# Reading a minibinder's interface, swap by swap

The target is a polymerase beta nucleotidyltransferase domain-containing protein from Pseudomonadota, and the sequence here may be just one domain of it. The starting design is a minibinder of 63 residues.

Target sequence: MDNTLELLKSALQNMPDLELAVLVGSRATDTARDQSDWDIAIRWQKQLDALARLEQSERLKQKITACSGIHPDRIDLIDMTAARLAMRALIAEEGLILKVDDTLAWFHYLSQTWAELEDYYWRKQHAA

Starting design: PPYDFEAFLRRTREAKRRGPLSDEQKVPIGKAFLEMLEAARDVVPAAERRAALRELVRILYGQ

Here is the predicted structure of the unmutated complex.
């Protein structure tokens, strides 16, 4: 039996400077087919500059492939800090935690996302 | 650990009634809750697990 999800978790948990990793999409909701992408929302520690984040994201893809056998073409890394509200809400609603470096980082993400979503719906209902 | 989300939420509300929770107090609460959610993943429906998580976040960060 291929234990791909557990190998993926191990690769992510062993990646330095990776603060959060959350599985989304069909693999997170048990609707995946064998060909389905692995959609992984990630957040790097704030100390990493943009170049370091790019380098580490490429290293992470290689590490996932080496540890889990997931083909790189099927790995989609989603930058949580750049995601718009709809994607952030999807991560909060359906996400499966793969790595949490600091437990409060995830709860802060949820709190902020849900507060913004409530504000968005309030504005939508009161738009003139 | 048992999947009694309501008992967990009641204990958390009680702790918050004594005053605002510091990050040091929130960490063990959050860790225990995430462990409970993971253990419940294959047994409790996703909608119920999400509702419990939303309520915990409201207790810890909402007013």
């Amino acid at each position: 039996m291929d234990n791909t999800l557990e190998l993926l978790k191990s690769a992510l948990q062993n990646m330095p400077d990776l603060e959060l990793a959350v599985l989304v999409g069909s693999r997170a909701t048990d609707t995946a087919r064998d060909q389905s992408d692995w959609d992984i929302a990630i957040r790097w520690q704030k100390q990493l500059d943009a170049l370091a984040r790019l380098e580490q994201s490429e290293r992470l893809k290689q590490k996932i492939t080496a540890c889990s056998g997931i083909h790189p073409d099927r790995i989609d890394l989603i930058d949580m800090t750049a995601a718009r509200l709809a994607m952030r809400a999807l991560i909060a609603e359906e996400g499966l935690i793969l790595k949490v470096d600091d437990t409060l980082a995830w709860f802060h993400y949820l709190s902020q996302t849900w507060a913004e979503l409530e504000d968005y719906y309030w504005r939508k209902q009161h738009a003139a | 650990p048992p999947y009694d989300f309501e008992a967990f939420l009641r204990r958390t509300r009680e702790a918050k009634r004594r005053g605002p929770l510091s990050d040091e107090q929130k960490v063990p609460i959050g860790k225990a809750f995430l462990e409970m959610l993971e253990a419940a993943r294959d047994v409790v429906p996703a909608a119920e697990r999400r509702a419990a998580l939303r309520e915990l976040v409201r207790i810890l960060y909402g007013q």

The binder lays its second and third helices against a largely hydrophobic, helical stretch of the target. From helix 2, Asp23, Lys26 and Val27 gather around the target's Leu104, while Leu34 meets its Trp106 and Phe107. Farther along, the binder's Glu38 pairs with the target's Lys9, and its Arg41 rests on the target's Leu96. From helix 3, Leu53, Arg54, Leu56, Val57 and Tyr61 cover the target's surface from Phe107 to Trp114.

All structures and binding outcomes here are computational estimates, and none has been measured. Each mutant makes one swap in the binder and is compared with the best design so far, which at first is the starting design.

## 1. Leu34 to Lys

Leu34, on helix 2, lies against the target's Trp106 and Phe107. Does Leu34 to Lys bring a gain, a loss or no change?

Prediction: A large loss.

The mutant has no reliable modelled pose. Lysine probably forces a charge against two aromatic rings, where leucine offers a greasy surface that needs no water.

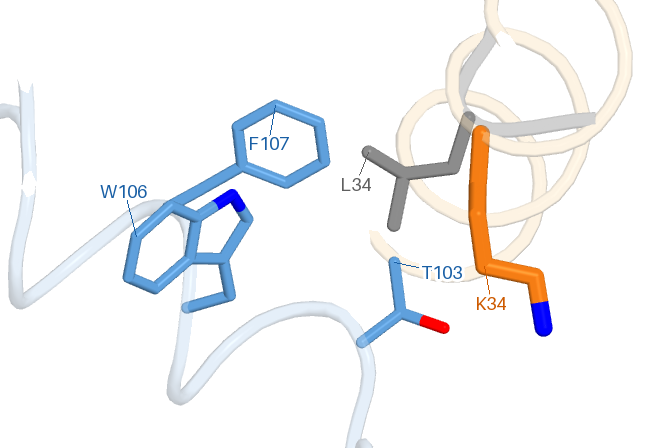
Leu34 to Lys, laid onto the earlier design's pose near the target's Thr103, Trp106 and Phe107, with the old side chain gray, the new one orange and target residues blue. In every panel, a dashed line is a polar contact in that particular model; the text counts only contacts that most of the models share.

## 2. Gly30 to Tyr

Gly30, also on helix 2, only grazes the target's Thr103 and Phe107. Is binding tighter, looser or the same with Gly30 to Tyr?

Prediction: Much looser.

No convincing complex emerges. Glycine may leave some space here, but a broad, rigid ring seems to be the wrong shape for it.

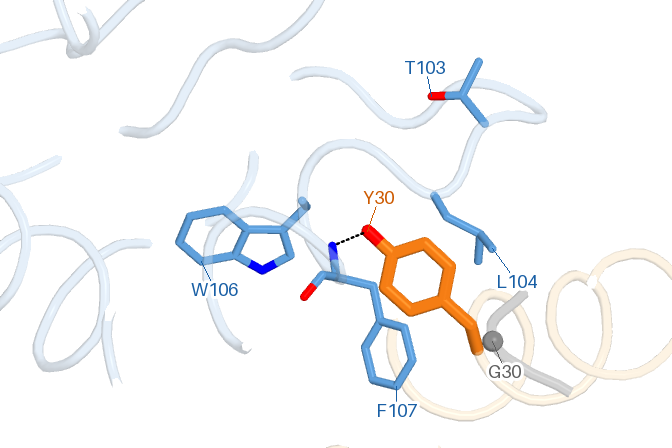
Gly30 to Tyr, with the target's Thr103, Leu104, Trp106 and Phe107.

## 3. Tyr61 to Phe

Tyr61, on helix 3, touches the target's Phe107, His108 and Ser111 and makes a hydrogen bond to His108. What does Tyr61 to Phe do to binding?

Prediction: Nothing, roughly.

Phenylalanine loses the hydrogen bond and the Ser111 contact, but stays against Phe107 and His108 and reaches the target's Leu104. The hydroxyl appears dispensable, though with no gain the tyrosine stays.

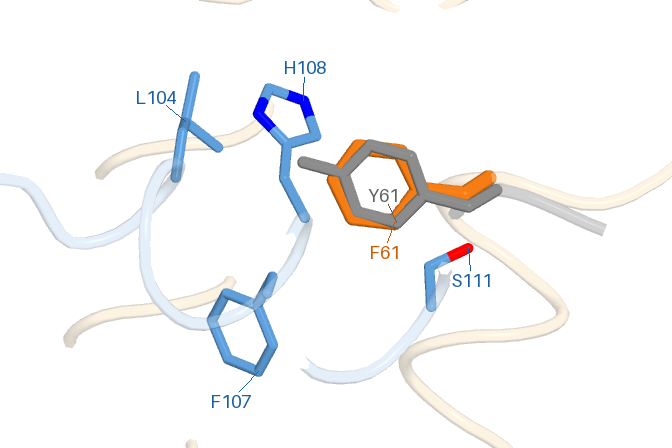
Tyr61 to Phe, with the target's Leu104, Phe107, His108 and Ser111.

## 4. Val57 to Phe

Val57, on helix 3, nestles among the target's Phe107, Leu110, Ser111 and Trp114. Should we worry that Val57 to Phe might wreck binding?

Prediction: Yes, binding is expected to worsen sharply.

The binder cannot be placed with confidence. Valine is already closely surrounded, so a much larger ring likely pushes the two surfaces apart.

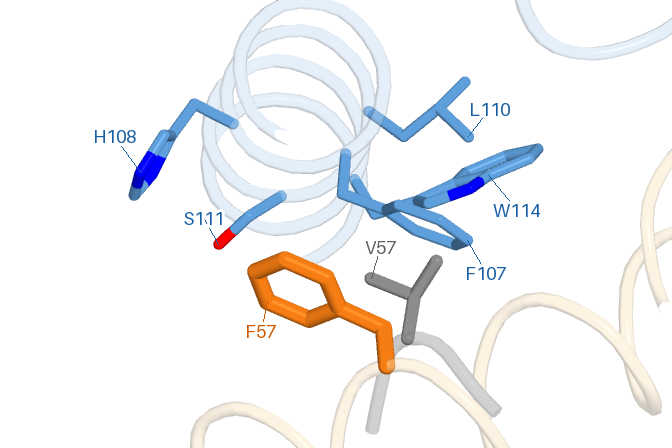
Val57 to Phe, with the target's Phe107, His108, Leu110, Ser111 and Trp114.

## 5. Glu38 to Thr

Glu38, on helix 2, forms a salt bridge with the target's Lys9. Would Glu38 to Thr improve on the best design so far?

Prediction: No, it is a setback.

Threonine makes no lasting contact with the target, and the binder's Tyr61 also loses its hydrogen bond to the target's His108. The salt bridge may matter in this pose, or the short, branched threonine may simply suit a helix less well.

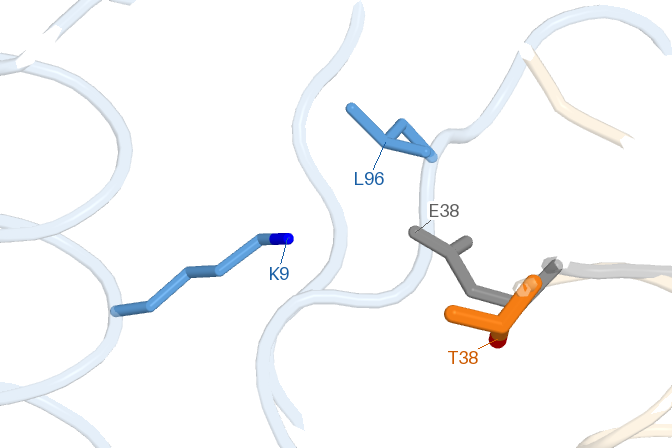
Glu38 to Thr, with the target's Lys9 and Leu96.

## 6. Lys31 to Leu

Lys31, on helix 2, just brushes the target's Thr103. Does Lys31 to Leu give better affinity than the best design so far?

Prediction: No, far poorer affinity.

The modelled pose becomes unreliable, which so light a contact does not explain. Perhaps this position needs a flexible side chain with a polar tip that can face water.

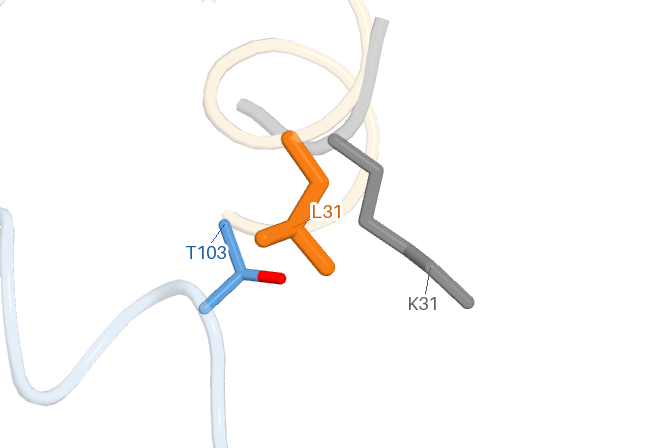
Lys31 to Leu, laid onto the earlier design's pose beside the target's Thr103.

## 7. Asp23 to Ile

Asp23, near the start of helix 2, leans on the target's Leu104. Is Asp23 to Ile a gain, a loss or no change?

Prediction: A large loss.

Isoleucine looks like a natural partner for leucine, yet no dependable pose results. Aspartate often stabilizes the first turn of a helix, so the damage may lie in the binder's own structure.

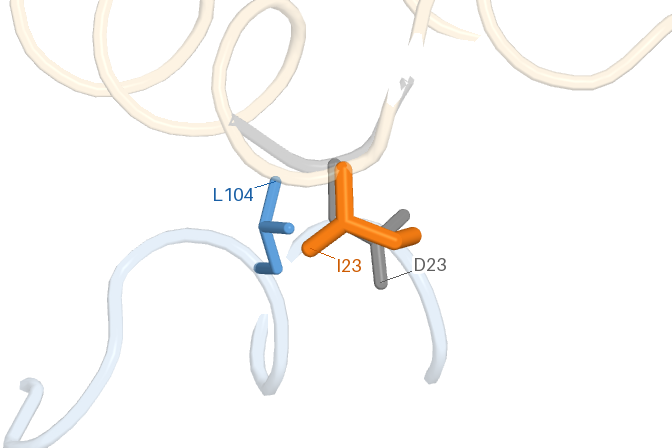
Asp23 to Ile, laid onto the earlier design's pose beside the target's Leu104.

## 8. Gly30 to Met

Gly30 has no side chain and makes only faint contact with the target's Thr103 and Phe107. What is the verdict on Gly30 to Met: tighter, looser or the same?

Prediction: Much tighter.

Methionine settles against the target's Thr103, Leu104 and Phe107. Its slender, flexible chain can probably bend into a space that tyrosine's ring cannot fit, and it also favors a helix more than glycine does. This mutant becomes the best design so far, and Met30 is carried forward.

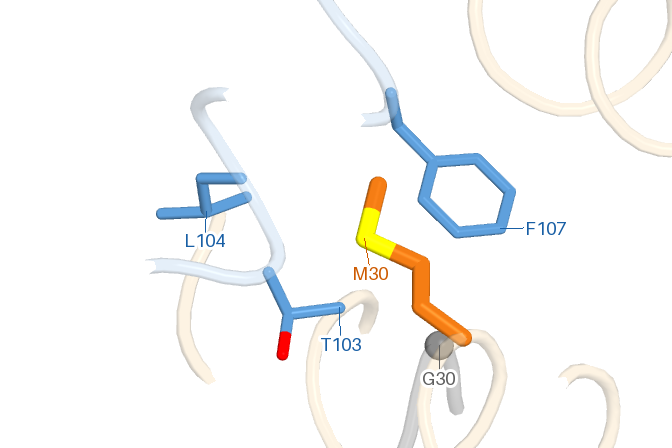
Gly30 to Met, with the target's Thr103, Leu104 and Phe107.

## 9. Arg41 to Lys

In the Met30 design, Arg41 of helix 2 makes only glancing contact with the target's Leu96. Which verdict describes the effect of Arg41 to Lys on binding?

Prediction: Decline.

The new lysine ends up close to the target's Lys9, so repulsion between the two positive charges is a plausible cause. Keeping a side chain's charge does not guarantee that the charge stays in the same place.

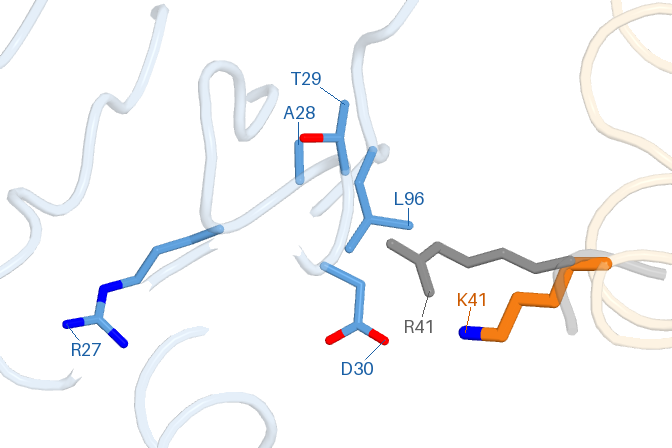
Arg41 to Lys, with the target's Arg27, Ala28, Thr29, Asp30 and Leu96.

## 10. Leu53 to Phe

Leu53, on helix 3, sits against the target's Phe107, Leu110 and Trp114. Is there reason to fear that Leu53 to Phe will spoil binding?

Prediction: No, it should enhance it.

Phenylalanine keeps those three partners and adds the target's Ser111, and the pose shifts. The binder's Leu37 now meets the target's Trp114, its Glu38 meets Ile97, and its Arg41 makes a hydrogen bond to the backbone of Glu94. In exchange, the binder's Asp23 leaves the target's Leu104, Met30 leaves Thr103, and the salt bridge from Glu38 to Lys9 breaks.

The ring probably fills this aromatic patch better, though the benefit may come partly from the new seating. The best design so far now carries both Met30 and Phe53.

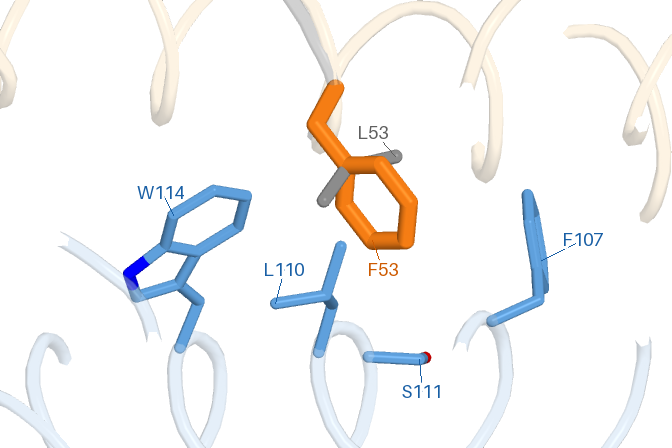
Leu53 to Phe, with the old binder laid onto the new pose beside the target's Phe107, Leu110, Ser111 and Trp114.

## 11. Tyr61 to Phe

In the shifted pose, Tyr61 has no persistent contact with the target. Would Tyr61 to Phe improve binding in this setting?

Prediction: No, it is a sideways move.

Phenylalanine reaches the target's Phe107, while the binder's Val27 loses touch with the target's Leu104. The two changes may offset each other. Either ring seems acceptable in both poses, and tyrosine is kept.

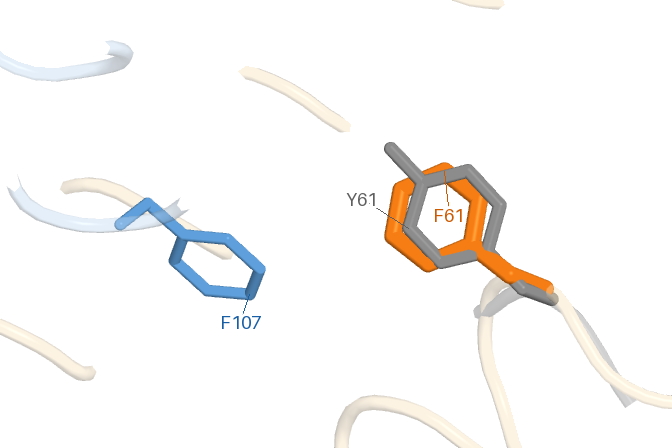
Tyr61 to Phe, with the target's Phe107.

## 12. Leu37 to Val

Leu37, on helix 2, now rests against the target's Trp114. Does Leu37 to Val raise affinity above that of the best design so far?

Prediction: No, affinity is poorer.

Valine holds no steady contact with the target. It is still hydrophobic, but with one carbon fewer it apparently falls short of the tryptophan.

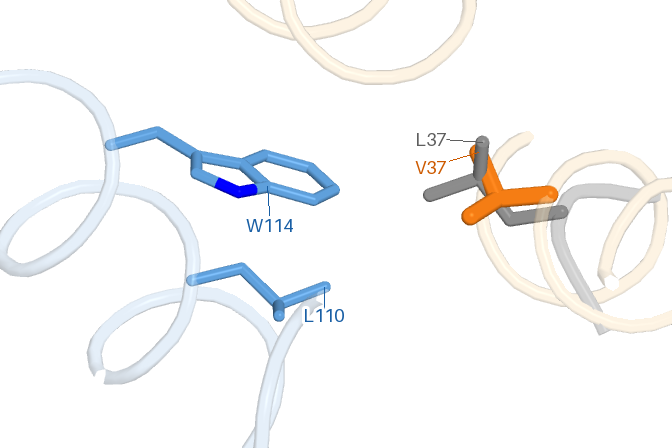
Leu37 to Val, with the target's Leu110 and Trp114.

## 13. Glu38 to Lys

Glu38 now lies on the target's Ile97 and no longer pairs with its Lys9. Does Glu38 to Lys produce a gain, a loss or no change?

Prediction: Essentially no change.

Lysine finds no stable partner, and the binder's Val27 slips off the target's Leu104. With the salt bridge already gone, the charge here seems to matter little. The threonine result comes from the earlier pose, which may account for the difference. Glutamate stays.

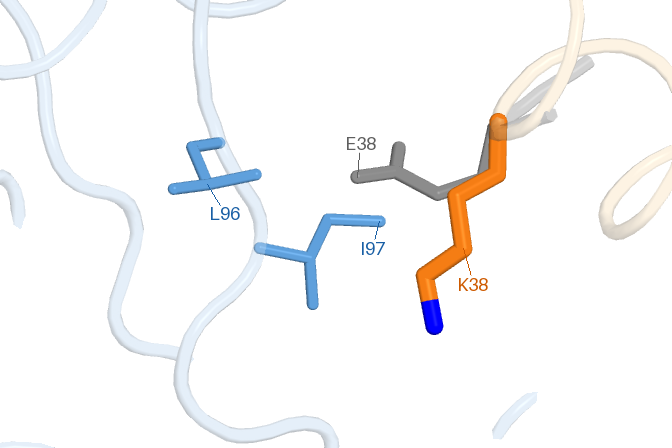
Glu38 to Lys, with the target's Leu96 and Ile97.

## 14. Lys31 to Tyr

Lys31 now lies against the target's Thr103. Does Lys31 to Tyr make binding tighter, make it looser or leave it the same?

Prediction: Looser.

Tyrosine touches both Thr103 and the target's Leu104, so lost contact is not the explanation. Together with the leucine mutant, this suggests that lysine's charge or flexibility is worth more here than extra hydrophobic surface.

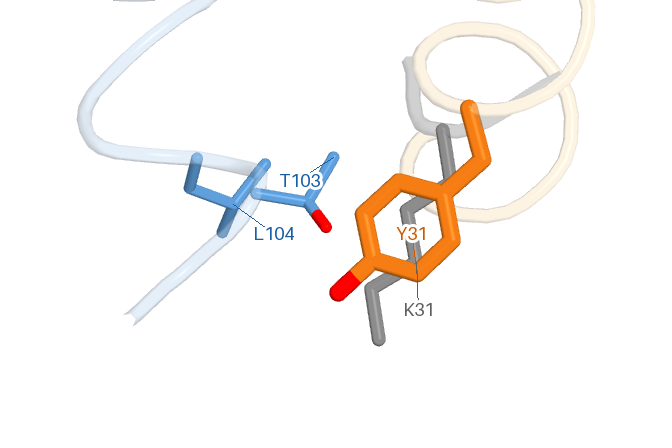
Lys31 to Tyr, with the target's Thr103 and Leu104.

## 15. Arg50 to Trp

Arg50, on helix 3, forms salt bridges with the target's Glu93 and Glu118 and lies along its Trp114 and Leu117. How would you sum up the effect of Arg50 to Trp?

Prediction: Decline, and a steep one.

The mutant yields no trustworthy pose. Tryptophan offers plenty of hydrophobic surface but no charge for the two glutamates, which is the likely problem.

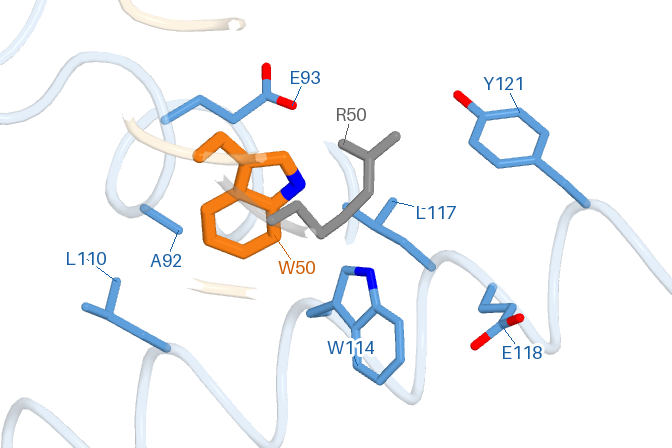
Arg50 to Trp, with target residues including Glu93, Trp114, Leu117 and Glu118.

## 16. Arg49 to His

Arg49, on helix 3, donates a hydrogen bond to the backbone of the target's Glu93. Should Arg49 to His make us nervous about binding?

Prediction: Yes, binding is expected to be much worse.

The placement of the binder becomes uncertain. Histidine is shorter and mostly uncharged at neutral pH, so it probably cannot reach that backbone or complement the acidic surface around it.

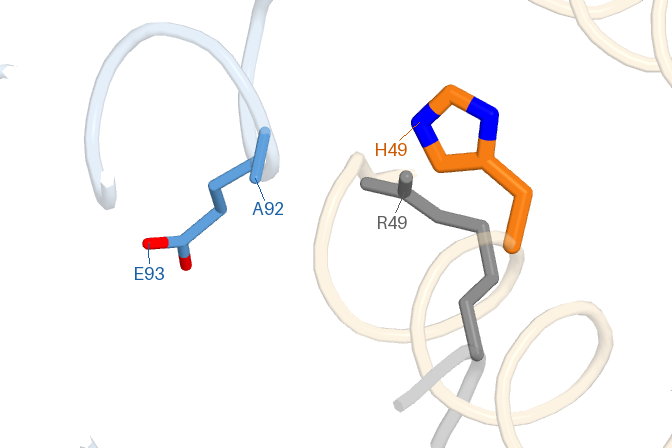
Arg49 to His, with the target's Ala92 and Glu93.

## 17. Phe53 to Trp

Phe53 sits among the target's Phe107, Leu110, Ser111 and Trp114. Would trading the best design so far for the Phe53 to Trp mutant be an improvement?

Prediction: No, it is a major setback.

Tryptophan touches the same four residues, but the binder's Val27 loses the target's Leu104 and its Arg54 loses Trp114. The double ring may wedge the surfaces apart. This site seems to have room for more than leucine but less than tryptophan.

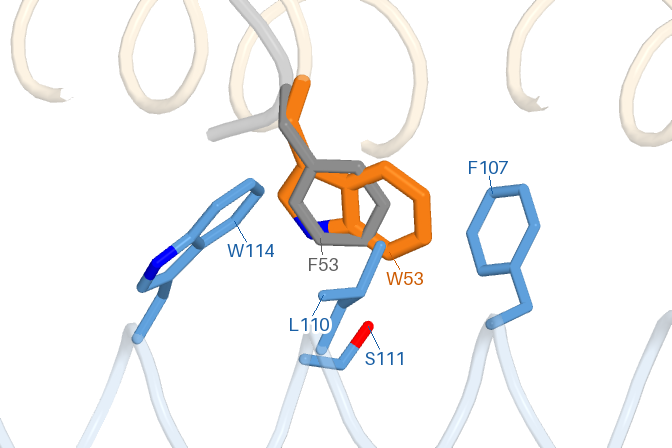
Phe53 to Trp, with the target's Phe107, Leu110, Ser111 and Trp114.

## 18. Leu37 to Phe

Leu37 has one partner on the target, Trp114. Does Leu37 to Phe give this binder better affinity?

Prediction: No, poorer affinity.

Phenylalanine touches the target's Leu110 as well as Trp114, and the binder's Glu38 gains a hydrogen bond to the target's Trp106. However, the binder's Glu38, Arg41 and Ala46 lose their packing against the target's Ile97, Gly95 and Glu93, respectively. The ring seems to unseat this side of the interface, leaving leucine a better fit than either the smaller or the larger option.

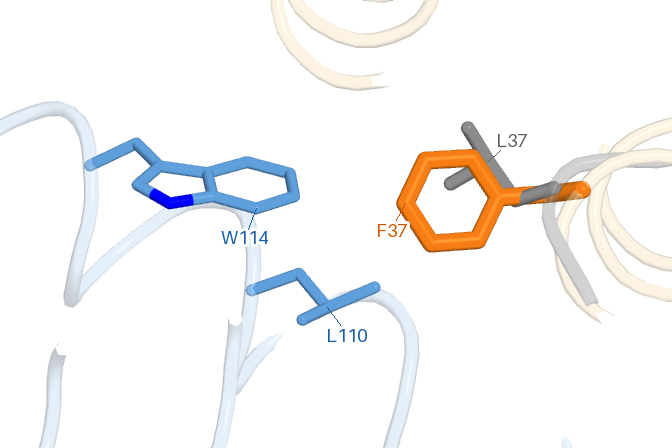
Leu37 to Phe, with the target's Leu110 and Trp114.

## 19. Arg50 to Val

Arg50 bridges the target's Glu93 and Glu118 while resting on its Trp114 and Leu117. Do you expect a gain, a loss or no change from Arg50 to Val?

Prediction: A large loss.

No credible pose is found. Since a small neutral side chain fares as poorly as a large one, arginine's combination of reach and positive charge is probably what counts.

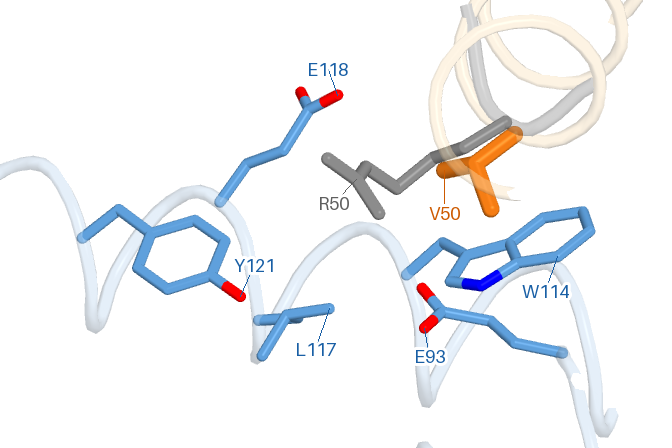
Arg50 to Val, laid onto the earlier design's pose near the target's Glu93, Trp114, Leu117, Glu118 and Tyr121.

## The best design and what the target wants

The best design overall carries two swaps, Gly30 to Met and Leu53 to Phe. It is predicted to bind far better than the starting design, and its interface is modelled with confidence.

Final design: PPYDFEAFLRRTREAKRRGPLSDEQKVPIMKAFLEMLEAARDVVPAAERRAAFRELVRILYGQ

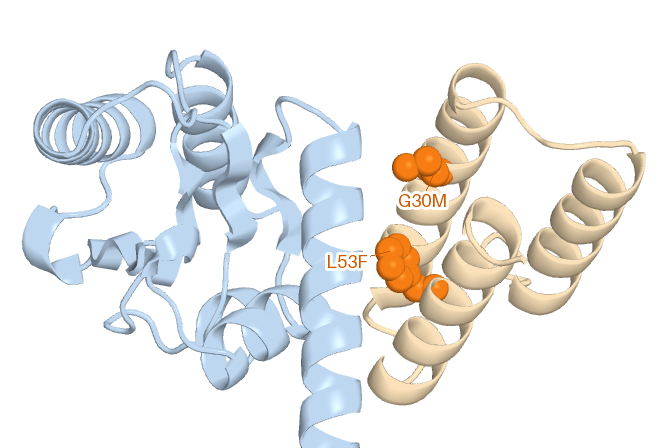
The whole final complex, with the target pale blue, the binder pale orange and the side chains that differ from the start shown as orange spheres.

The predictions favor a closely fitted hydrophobic core over the target's Leu104, Trp106, Phe107, Leu110 and Trp114. On the binder, that means flexible methionine at 30, leucine at 34 and 37, phenylalanine at 53 and compact valine at 57. Val27 and Leu56 add packing, though neither is tested by a swap.

Beside that core, the predictions favor arginines facing the target's acidic side chains and exposed backbone. The binder's Arg50 pairs with the target's Glu93 and Glu118, its Arg49 bonds to the backbone of Glu93, and its Arg41 bonds to the backbones of Ala28, Glu94 and Gly95. The binder's Arg54, also untested, forms another salt bridge with Glu118. Lysine is preferred at binder position 31, while 61 accepts tyrosine or phenylalanine and, in the final pose, 38 accepts glutamate or lysine.

The predictions argue against a charge at 34, a shorter side chain at 37, and oversized rings: tyrosine at 30, phenylalanine at 37 or 57, and tryptophan at 53. They also discourage giving up the arginines at 41, 49 and 50, or making a polar position such as 23 or 31 greasy just because it lies near the target.